The target is aspartate kinase, possibly a single domain of it.

Target sequence: MAPRVKLRLLDGAYGVARLHADASIPAWADGAGFLSISRTDDELSVVCRQERIPDDVQSDIGWNCLKLQGPFAFDETGIVLSVIEPLSTNDIGIFVVSTFDGDHLLVKSKDLEKTSELLADAGHSLV

Starting nanobody, numbered sequentially along the chain: EVQLVESGGGLVQAGGSLRLSCVASGIDIASNFMAWYRQPPGNERDWVATISGSSTNYADSVKGRFTVSRDNAKNTLYLQMNSLEPEDTATYYCWDIFEMIWGQGTLVTVSS

The two are predicted to dock like this:
Amino acid sequence: MAPRVKLRLLDGAYGVARLHADASIPAWADGAGFLSISRTDDELSVVCRQERIPDDVQSDIGWNCLKLQGPFAFDETGIVLSVIEPLSTNDIGIFVVSTFDGDHLLVKSKDLEKTSELLADAGHSLV
Amino acid sequence: EVQLVESGGGLVQAGGSLRLSCVASGIDIASNFMAWYRQPPGNERDWVATISGSSTNYADSVKGRFTVSRDNAKNTLYLQMNSLEPEDTATYYCWDIFEMIWGQGTLVTVSS
Repeated sequence: MAPRVKLRLLDGAYGVARLHADASIPAWADGAGFLSISRTDDELSVVCRQERIPDDVQSDIGWNCLKLQGPFAFDETGIVLSVIEPLSTNDIGIFVVSTFDGDHLLVKSKDLEKTSELLADAGHSLV
Repeated sequence: EVQLVESGGGLVQAGGSLRLSCVASGIDIASNFMAWYRQPPGNERDWVATISGSSTNYADSVKGRFTVSRDNAKNTLYLQMNSLEPEDTATYYCWDIFEMIWGQGTLVTVSS
């Protein structure tokens, strides 16, 4: 089974910020584009447009965000795997954030050209 | 037909500056993901910079020295290169993600 996924490249570059687990959700996180806020016992993690992250906040920047175009049922299998496997087996670092409406794939800007080739070779397309 | 044409390369002394241009035709670059790559002699292409909307991102080796910008009215992508070093010697290419196309490149030679 080889799903063919359309991925929408979101405008802008993204970053992942690390704040103390007890920190208040920062006002700068909110804004246009994709926003993901995850709190664990160890950290408050914010994924957002990188220009909103203050320079003095610990962060990893230079990511591009690809939204896997749905709709996908929650019980559909292999959708995310079909997208990430060609990248992982070619040593491209990624992370994925799942939401109610679907999944967002983050890749480093330096890897975007190779990512586009690998996704196309696997039968996927960027939109 | 979609084409990207780079220009502005040349010979420059270390510490000097150049501005590269990439003129696009057949596509509107205003909303596109565009990037600069470079290929040093005898090596593979390396990523230099990306522009998407108002966001820019740079390879560590050029950060603070290079600036990517675009002029939507001229449908042109720019790379301003300052404080050039011999290691910046390469053929520079612009790239469009959606058409998955490259320009023909423009050679930059930085002499010591």

Every structure and binding outcome here was computed, with no affinity measurement behind it.

## Step 1: positions 55, 56 and 95

Carrying serine 55 to arginine, threonine 56 to leucine and tryptophan 95 to asparagine, the binder was predicted to bind far more weakly than the starting design, which remained the baseline. In CDR2, Ser55 had hydrogen-bonded to the target's Glu51 and Ala13 backbone, and the Thr56 backbone to target Gln50. In CDR3, Trp95 had rested against target Glu113. The variant could not be placed reliably, so no single mutation could be blamed.

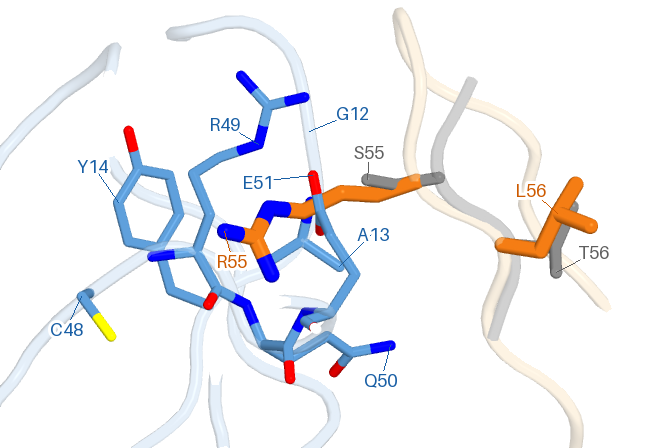
Serine 55 to arginine and threonine 56 to leucine, overlaid on the earlier pose near target Ala13, Gln50 and Glu51, with old side chains gray, new ones orange and target residues blue. These views use one predicted model apiece and draw its polar contacts as dashes; the text counts only contacts that most of the models share.

## Step 2: position 54

Status of serine 54 to tyrosine: predicted affinity about unchanged, baseline kept. This CDR2 serine had only grazed target Arg49, and the tyrosine only grazed target Asp11. The position seemed peripheral enough to accept a ring without profiting from it.

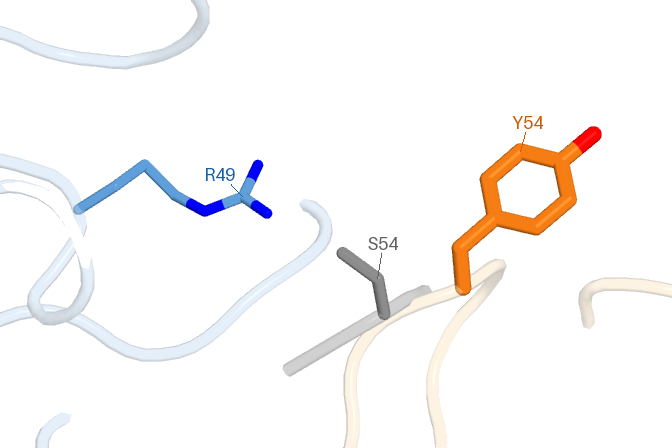
Serine 54 to tyrosine, with target Arg49.

## Step 3: position 55

Once serine 55 to tryptophan was introduced, the modelled binding weakened, and the mutation was dropped. The indole still lay against target Gly12 and Ala13 but lacked the serine's hydrogen bonds to Glu51 and the Ala13 backbone. Binder Ile97 and Met100 also lost contact with target Ser116 and Glu117, respectively. A bulky ring was probably a poor substitute for a small hydroxyl so close to the target's main chain.

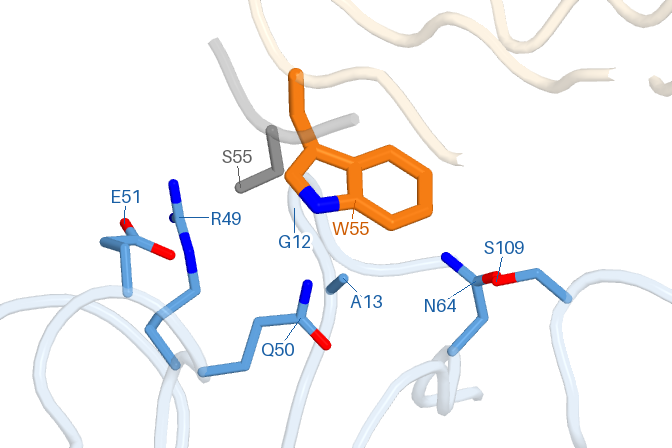
Serine 55 to tryptophan, with target Gly12, Ala13 and Glu51.

## Step 4: positions 33, 97 and 98

Here phenylalanine 33 to histidine, isoleucine 97 to phenylalanine and phenylalanine 98 to tyrosine together raised predicted binding, and the variant became the baseline.

In CDR1, His33 kept contact with target Leu9 but gave up Asn64 and Leu112. In CDR3, Phe97 met the same target residues as the isoleucine, Leu9, Leu112, Ser116 and Leu126, and its larger ring may have filled that mostly hydrophobic patch better. Tyr98 hydrogen-bonded to the backbone of target Leu9 and Val127 and lay against Leu126 and Val127, where the phenylalanine had made only packing contacts with Leu9 and Val127. The gain could not be divided among the mutations.

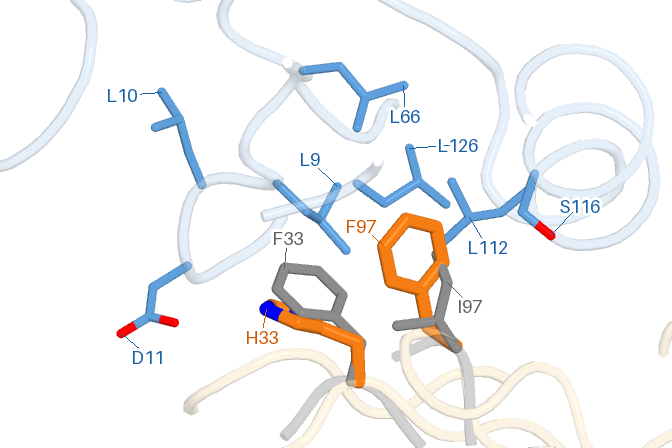
Isoleucine 97 to phenylalanine and phenylalanine 33 to histidine, with target Leu9, Leu66, Leu112 and Leu126.

## Step 5: positions 55, 57 and 97

With serine 55 to threonine, asparagine 57 to histidine and phenylalanine 97 to threonine, predicted affinity sank far below the baseline, which stood. No dependable pose emerged. The mutations had replaced Ser55's hydrogen-bonding side chain, CDR2 Asn57 with its bonds to target Gln50 and Ser109, and the ring covering the target's leucines. A small polar residue seemed ill suited to that leucine patch, but its effect was not isolated.

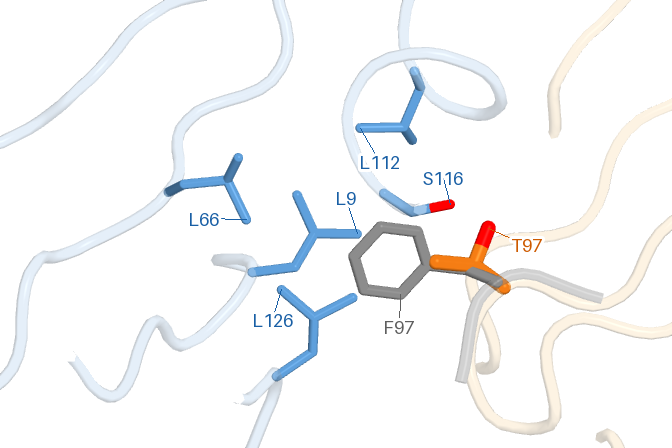
Phenylalanine 97 to threonine, overlaid on the earlier pose near target Leu9, Leu66, Leu112 and Leu126.

## Step 6: position 53

A quick pass on glycine 53 to lysine suggested no real change in predicted binding, and the glycine stayed. Target Asp11, previously just brushed, now hydrogen-bonded to the Lys53 backbone and to binder Ser52 and Ser54. Meanwhile, binder Ser52 and Ser55 lost their packing against target Gly12, and Thr56 lost its bond to target Gln50. CDR2 appeared to have traded contacts evenly.

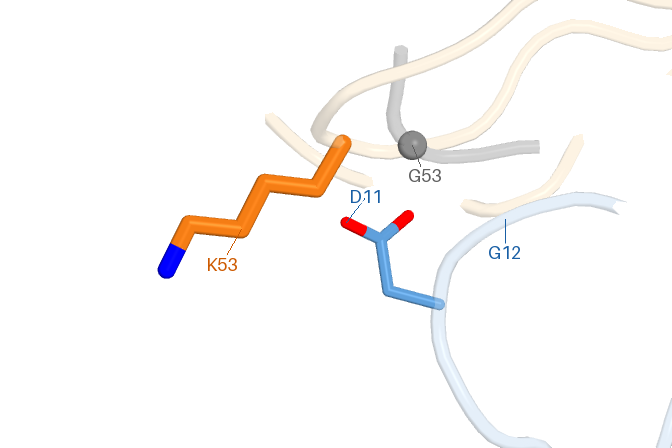
Glycine 53 to lysine, with target Asp11 and Gly12.

## Step 7: position 31

Carrying serine 31 to threonine, the binder was expected to hold the target about as well as the baseline, which was retained. This CDR1 serine had scarcely reached target Asp11, and the threonine made no lasting contact. The backbone bond from binder Thr56 to target Gln50 disappeared, with no evident cost.

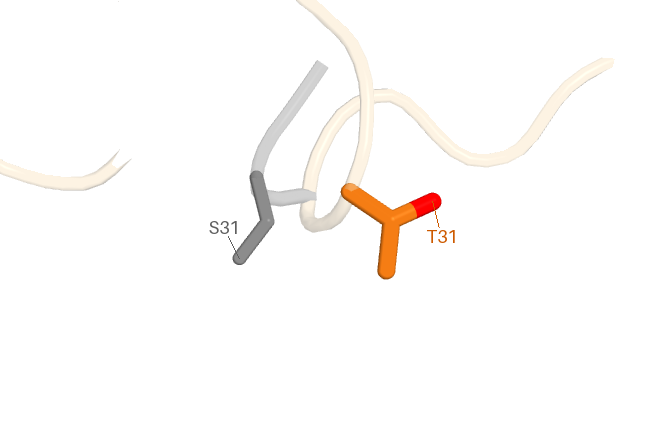
Serine 31 to threonine, with no target residue near enough to draw.

## Step 8: position 98

Status of tyrosine 98 to leucine: predicted affinity improved, and the mutation was carried forward. The contacts did not explain this. The tyrosine's hydrogen bonds to the target's Leu9 and Val127 backbone were gone, as was its packing against Leu126, and the leucine only skimmed Val127. Those bonds were evidently dispensable in the model.

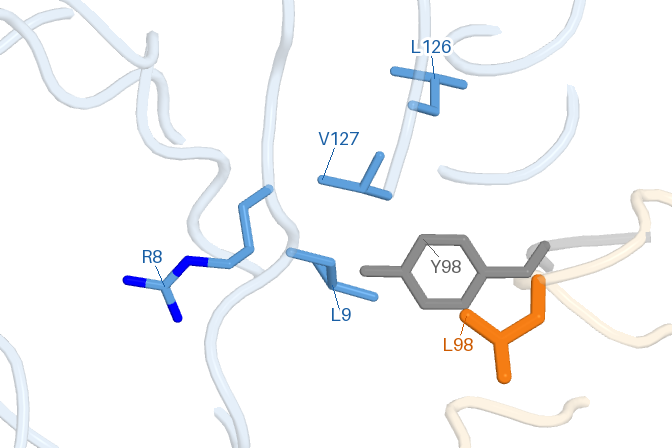
Tyrosine 98 to leucine, with target Leu9, Leu126 and Val127.

## Step 9: position 100

Once methionine 100 to isoleucine was introduced, the design became a much weaker predicted binder and was set aside. The CDR3 methionine had lain along the target helix at Ser116 and Ala120, whereas isoleucine met Ser116 and Leu126. Binder His33 gained a bond to the target's Leu9 backbone but lost Leu112, and Phe97 gained target Leu66. These exchanges hardly accounted for so large a drop. Possibly isoleucine's branch next to the backbone strained the loop.

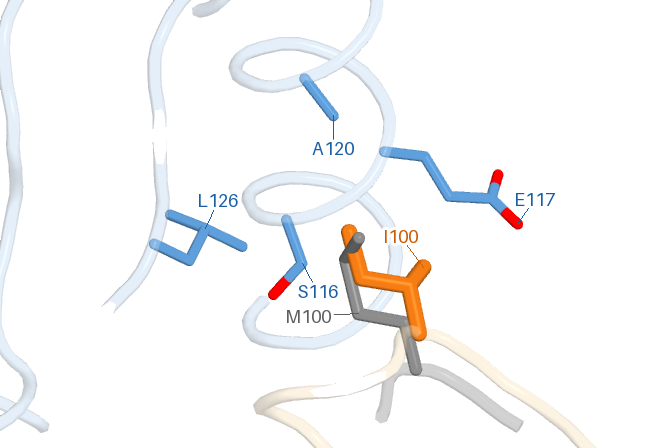
Methionine 100 to isoleucine, with target Ser116, Ala120 and Leu126.

## Step 10: positions 31, 50 and 97

Here serine 31 to aspartate, threonine 50 to serine and phenylalanine 97 to methionine kept predicted binding roughly steady, and none was adopted. Asp31 put a negative charge near target Asp11. In CDR2, Ser50 had a looser hold on target Ser109 than the threonine, and binder Asn57 lost its bond to that residue. Met97 preserved the contacts with target Leu9, Leu112 and Leu126, suggesting that a flexible hydrophobic chain could also serve there, although opposing effects may have cancelled.

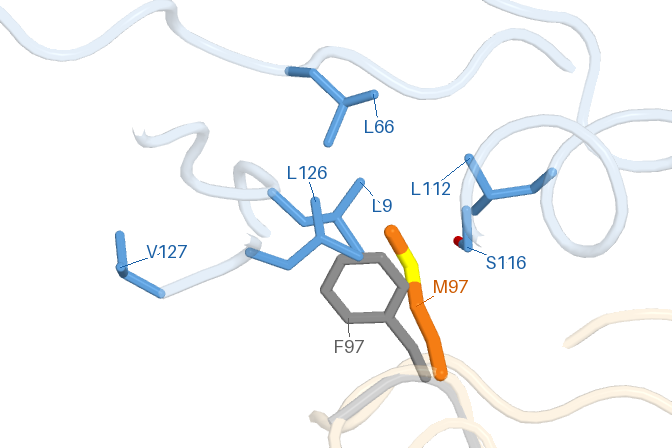
Phenylalanine 97 to methionine, with target Leu9, Leu112 and Leu126.

## Step 11: position 33

With histidine 33 to threonine, computed affinity rose above the baseline, and this variant took its place. Histidine had by then been touching target Leu9 and Leu112, while threonine touched only Leu9. No added contact explained the gain. A compact side chain may simply have fitted more easily beside Leu9, which binder Phe97 also covered.

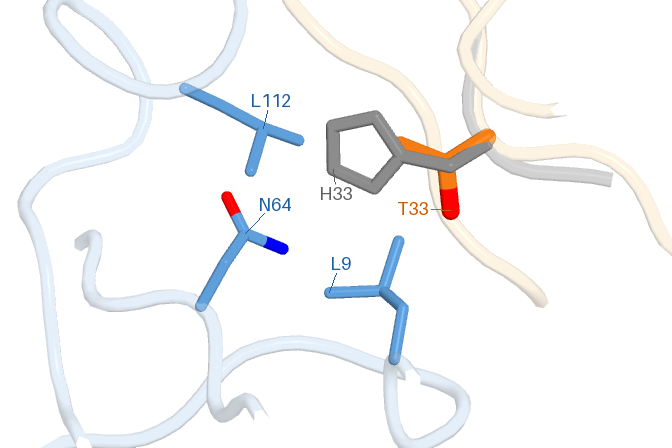
Histidine 33 to threonine, with target Leu9, Asn64 and Leu112.

## Step 12: position 55

A quick pass on serine 55 to tyrosine pointed to a large loss of predicted binding, so the serine stayed. Tyrosine hydrogen-bonded to target Arg49 and Glu51, as the serine did in this baseline, but lost both the packing and the backbone bond at Ala13. Binder Thr50 and Asn57 came away from target Ser109 and Gly62, respectively, though Met100 gained Ala120. As with tryptophan, a large ring seemed unable to reproduce the serine's close fit to the Ala13 backbone.

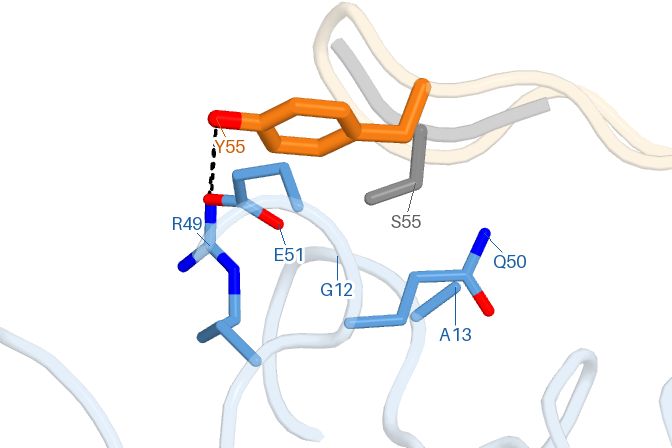
Serine 55 to tyrosine, with target Ala13, Arg49 and Glu51.

## Step 13: position 57

Carrying asparagine 57 to arginine, the binder formed a far weaker predicted interaction, and the baseline held. Asparagine had hydrogen-bonded to target Gln50 and sat against Gly62. The variant's position on the target was too uncertain to read contacts from, but a long, charged side chain plausibly had no room there.

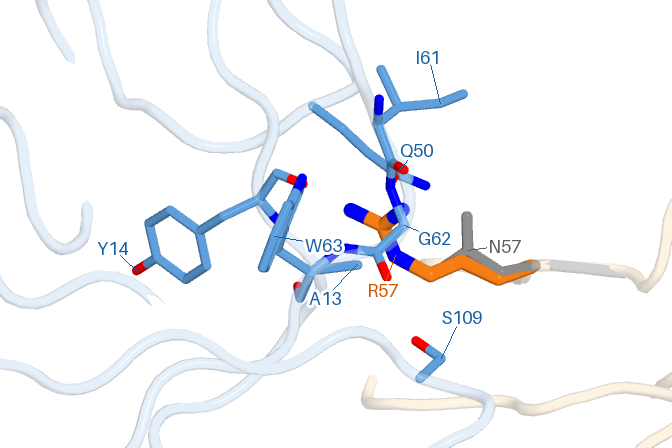
Asparagine 57 to arginine, overlaid on the earlier pose near target Gln50, Gly62 and Ser109.

## Step 14: position 57

Status of asparagine 57 to threonine: predicted affinity retained, baseline unchanged. Threonine stayed against target Gly62 and hydrogen-bonded to Ser109 instead of Gln50. Set beside the arginine result, this suggested that the site suited a short polar residue, with some freedom in its bonding partner.

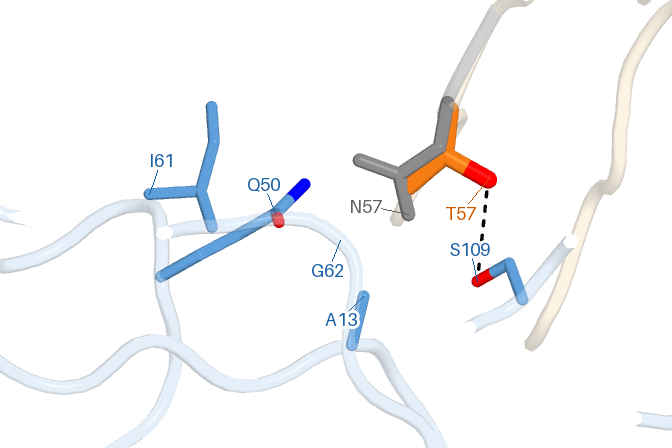
Asparagine 57 to threonine, with target Gln50, Gly62 and Ser109.

## Step 15: position 100

Once methionine 100 to leucine was introduced, modelled binding was neither tighter nor weaker to any clear degree, and methionine was kept. Contact shifted from target Ser116 to Leu126. Leucine matches isoleucine in size but branches farther from the backbone, so shape may explain their different results, although they were tried on different baselines.

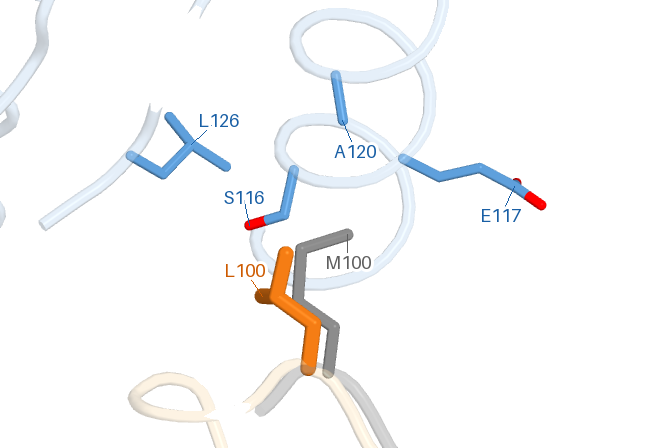
Methionine 100 to leucine, with target Ser116 and Leu126.

## Step 16: positions 52, 95 and 100

Here serine 52 to tyrosine, tryptophan 95 to tyrosine and methionine 100 to glutamine sharply lowered predicted binding, and all were discarded. In CDR2, Ser52 had nestled against target Gly12 and hydrogen-bonded to its backbone. Trp95 had covered target Leu112 and Glu113, and Met100 had touched Ser116. With no trustworthy pose for the variant, the cause stayed unresolved.

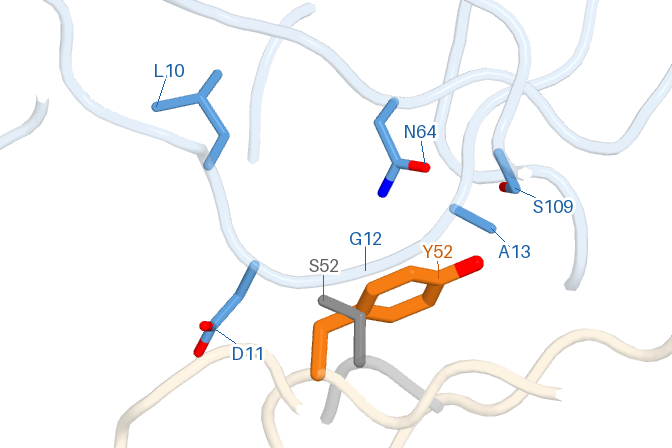
Serine 52 to tyrosine, with target Gly12, Ala13 and Asn64.

## Step 17: positions 52, 55 and 100

With serine 52 to leucine, serine 55 to asparagine and methionine 100 to asparagine, expected affinity fell far below the baseline, which remained in place. Leu52 touched target Gly12 and Asn64 but could not supply the serine's hydrogen bond. Asn100 left target Ser116 and only brushed Glu113 and Glu117, and binder Thr50 lost target Ser109. Asn55 preserved the serine's contacts, which cast suspicion on the other mutations without clearing it.

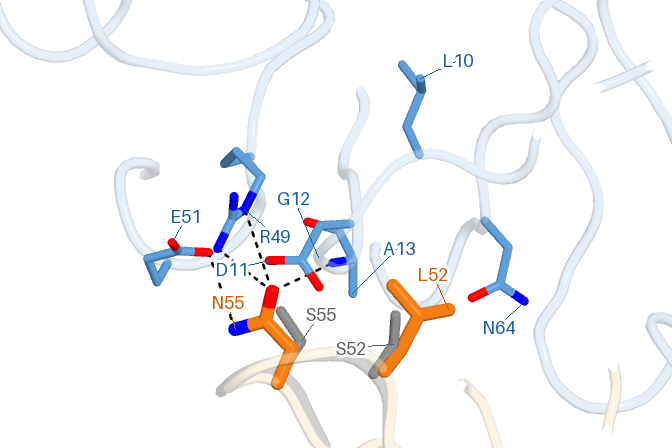
Serine 55 to asparagine and serine 52 to leucine, with target Gly12, Ala13, Arg49, Glu51 and Asn64.

## Step 18: position 52

A quick pass on serine 52 to phenylalanine showed predicted binding badly hurt, and the baseline was kept. The ring reached target Gly12, Ala13 and Asn64, but the bond to the Gly12 backbone vanished. Binder Ser55 lost its hold on target Ala13 and Thr50 lost Ser109, while Met100 gained Ala120. Bulk at 52 probably pushed CDR2 away from the target loop, consistent with the tyrosine and leucine variants.

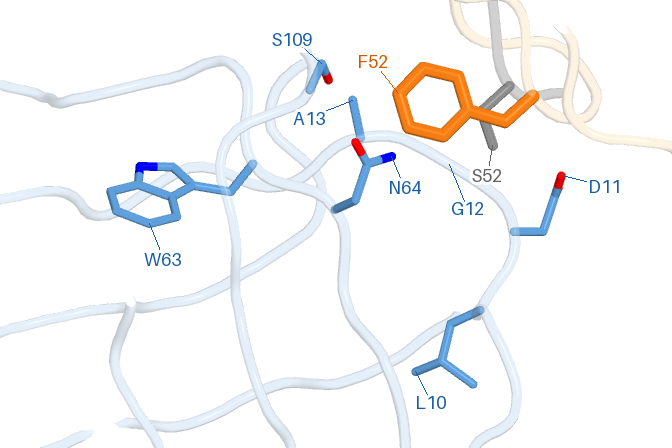
Serine 52 to phenylalanine, with target Gly12, Ala13 and Asn64.

## Step 19: position 56

Carrying threonine 56 to histidine, the binder roughly matched the baseline in predicted affinity, and the mutation was not adopted. The backbone bond to target Gln50 faded to a glancing contact, while binder Ser54 gained a hydrogen bond to target Arg49. As in steps 6 and 7, losing this Gln50 bond seemed to cost little.

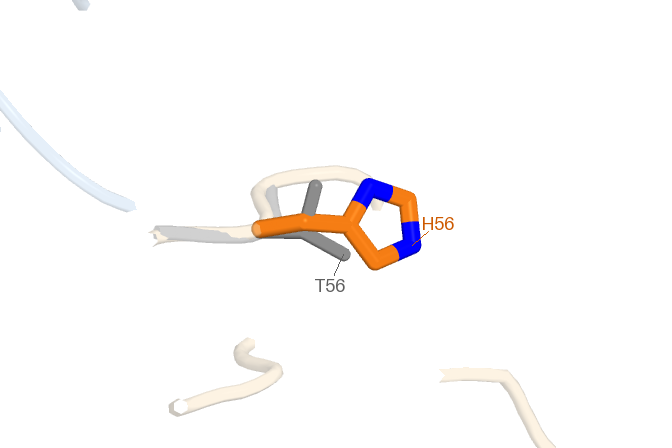
Threonine 56 to histidine, with no target residue near enough to draw.

## The final design and what the predictions favored

The best design came from step 11. Its interface was modelled with confidence, and it was predicted to bind far better than the start. Its net mutations were phenylalanine 33 to threonine, isoleucine 97 to phenylalanine and phenylalanine 98 to leucine.

Final sequence: EVQLVESGGGLVQAGGSLRLSCVASGIDIASNTMAWYRQPPGNERDWVATISGSSTNYADSVKGRFTVSRDNAKNTLYLQMNSLEPEDTATYYCWDFLEMIWGQGTLVTVSS

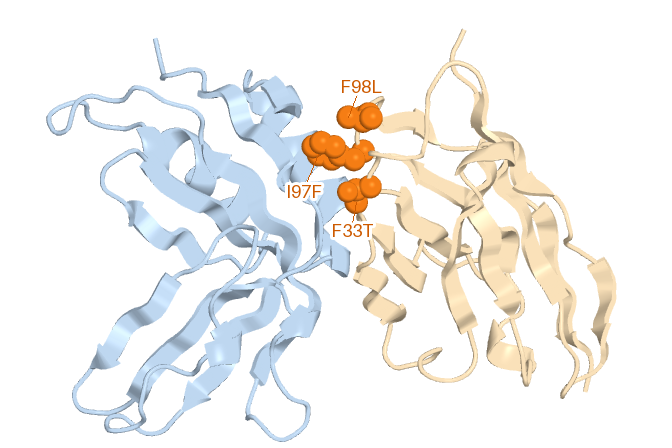
The whole final complex, with the target pale blue, the binder pale orange and side chains that differ from the start as orange spheres.

The predictions favored a sizeable hydrophobic residue at binder position 97, covering target Leu9, Leu66, Leu112 and Leu126. Phenylalanine filled that role, and methionine appeared workable. Nearby, threonine was preferred to histidine at 33 and leucine to tyrosine at 98, despite making less contact. Position 100, by the target helix, accepted methionine or leucine but not isoleucine.

In CDR2, the predictions favored small polar side chains: serines at 52 and 55 to bond to the target's Gly12 and Ala13 backbone, with Ser55 also engaging Arg49 and Glu51, and asparagine or threonine at 57 against target Gly62. Binder Tyr37, Trp47, Thr50, Trp95 and Trp102 lined the target stretch from Ser109 to Glu113, though none was mutated alone. Positions 31, 53, 54 and 56 tolerated change without gain. The clearest things to avoid were aromatic rings at 52 and 55, arginine at 57 and isoleucine at 100.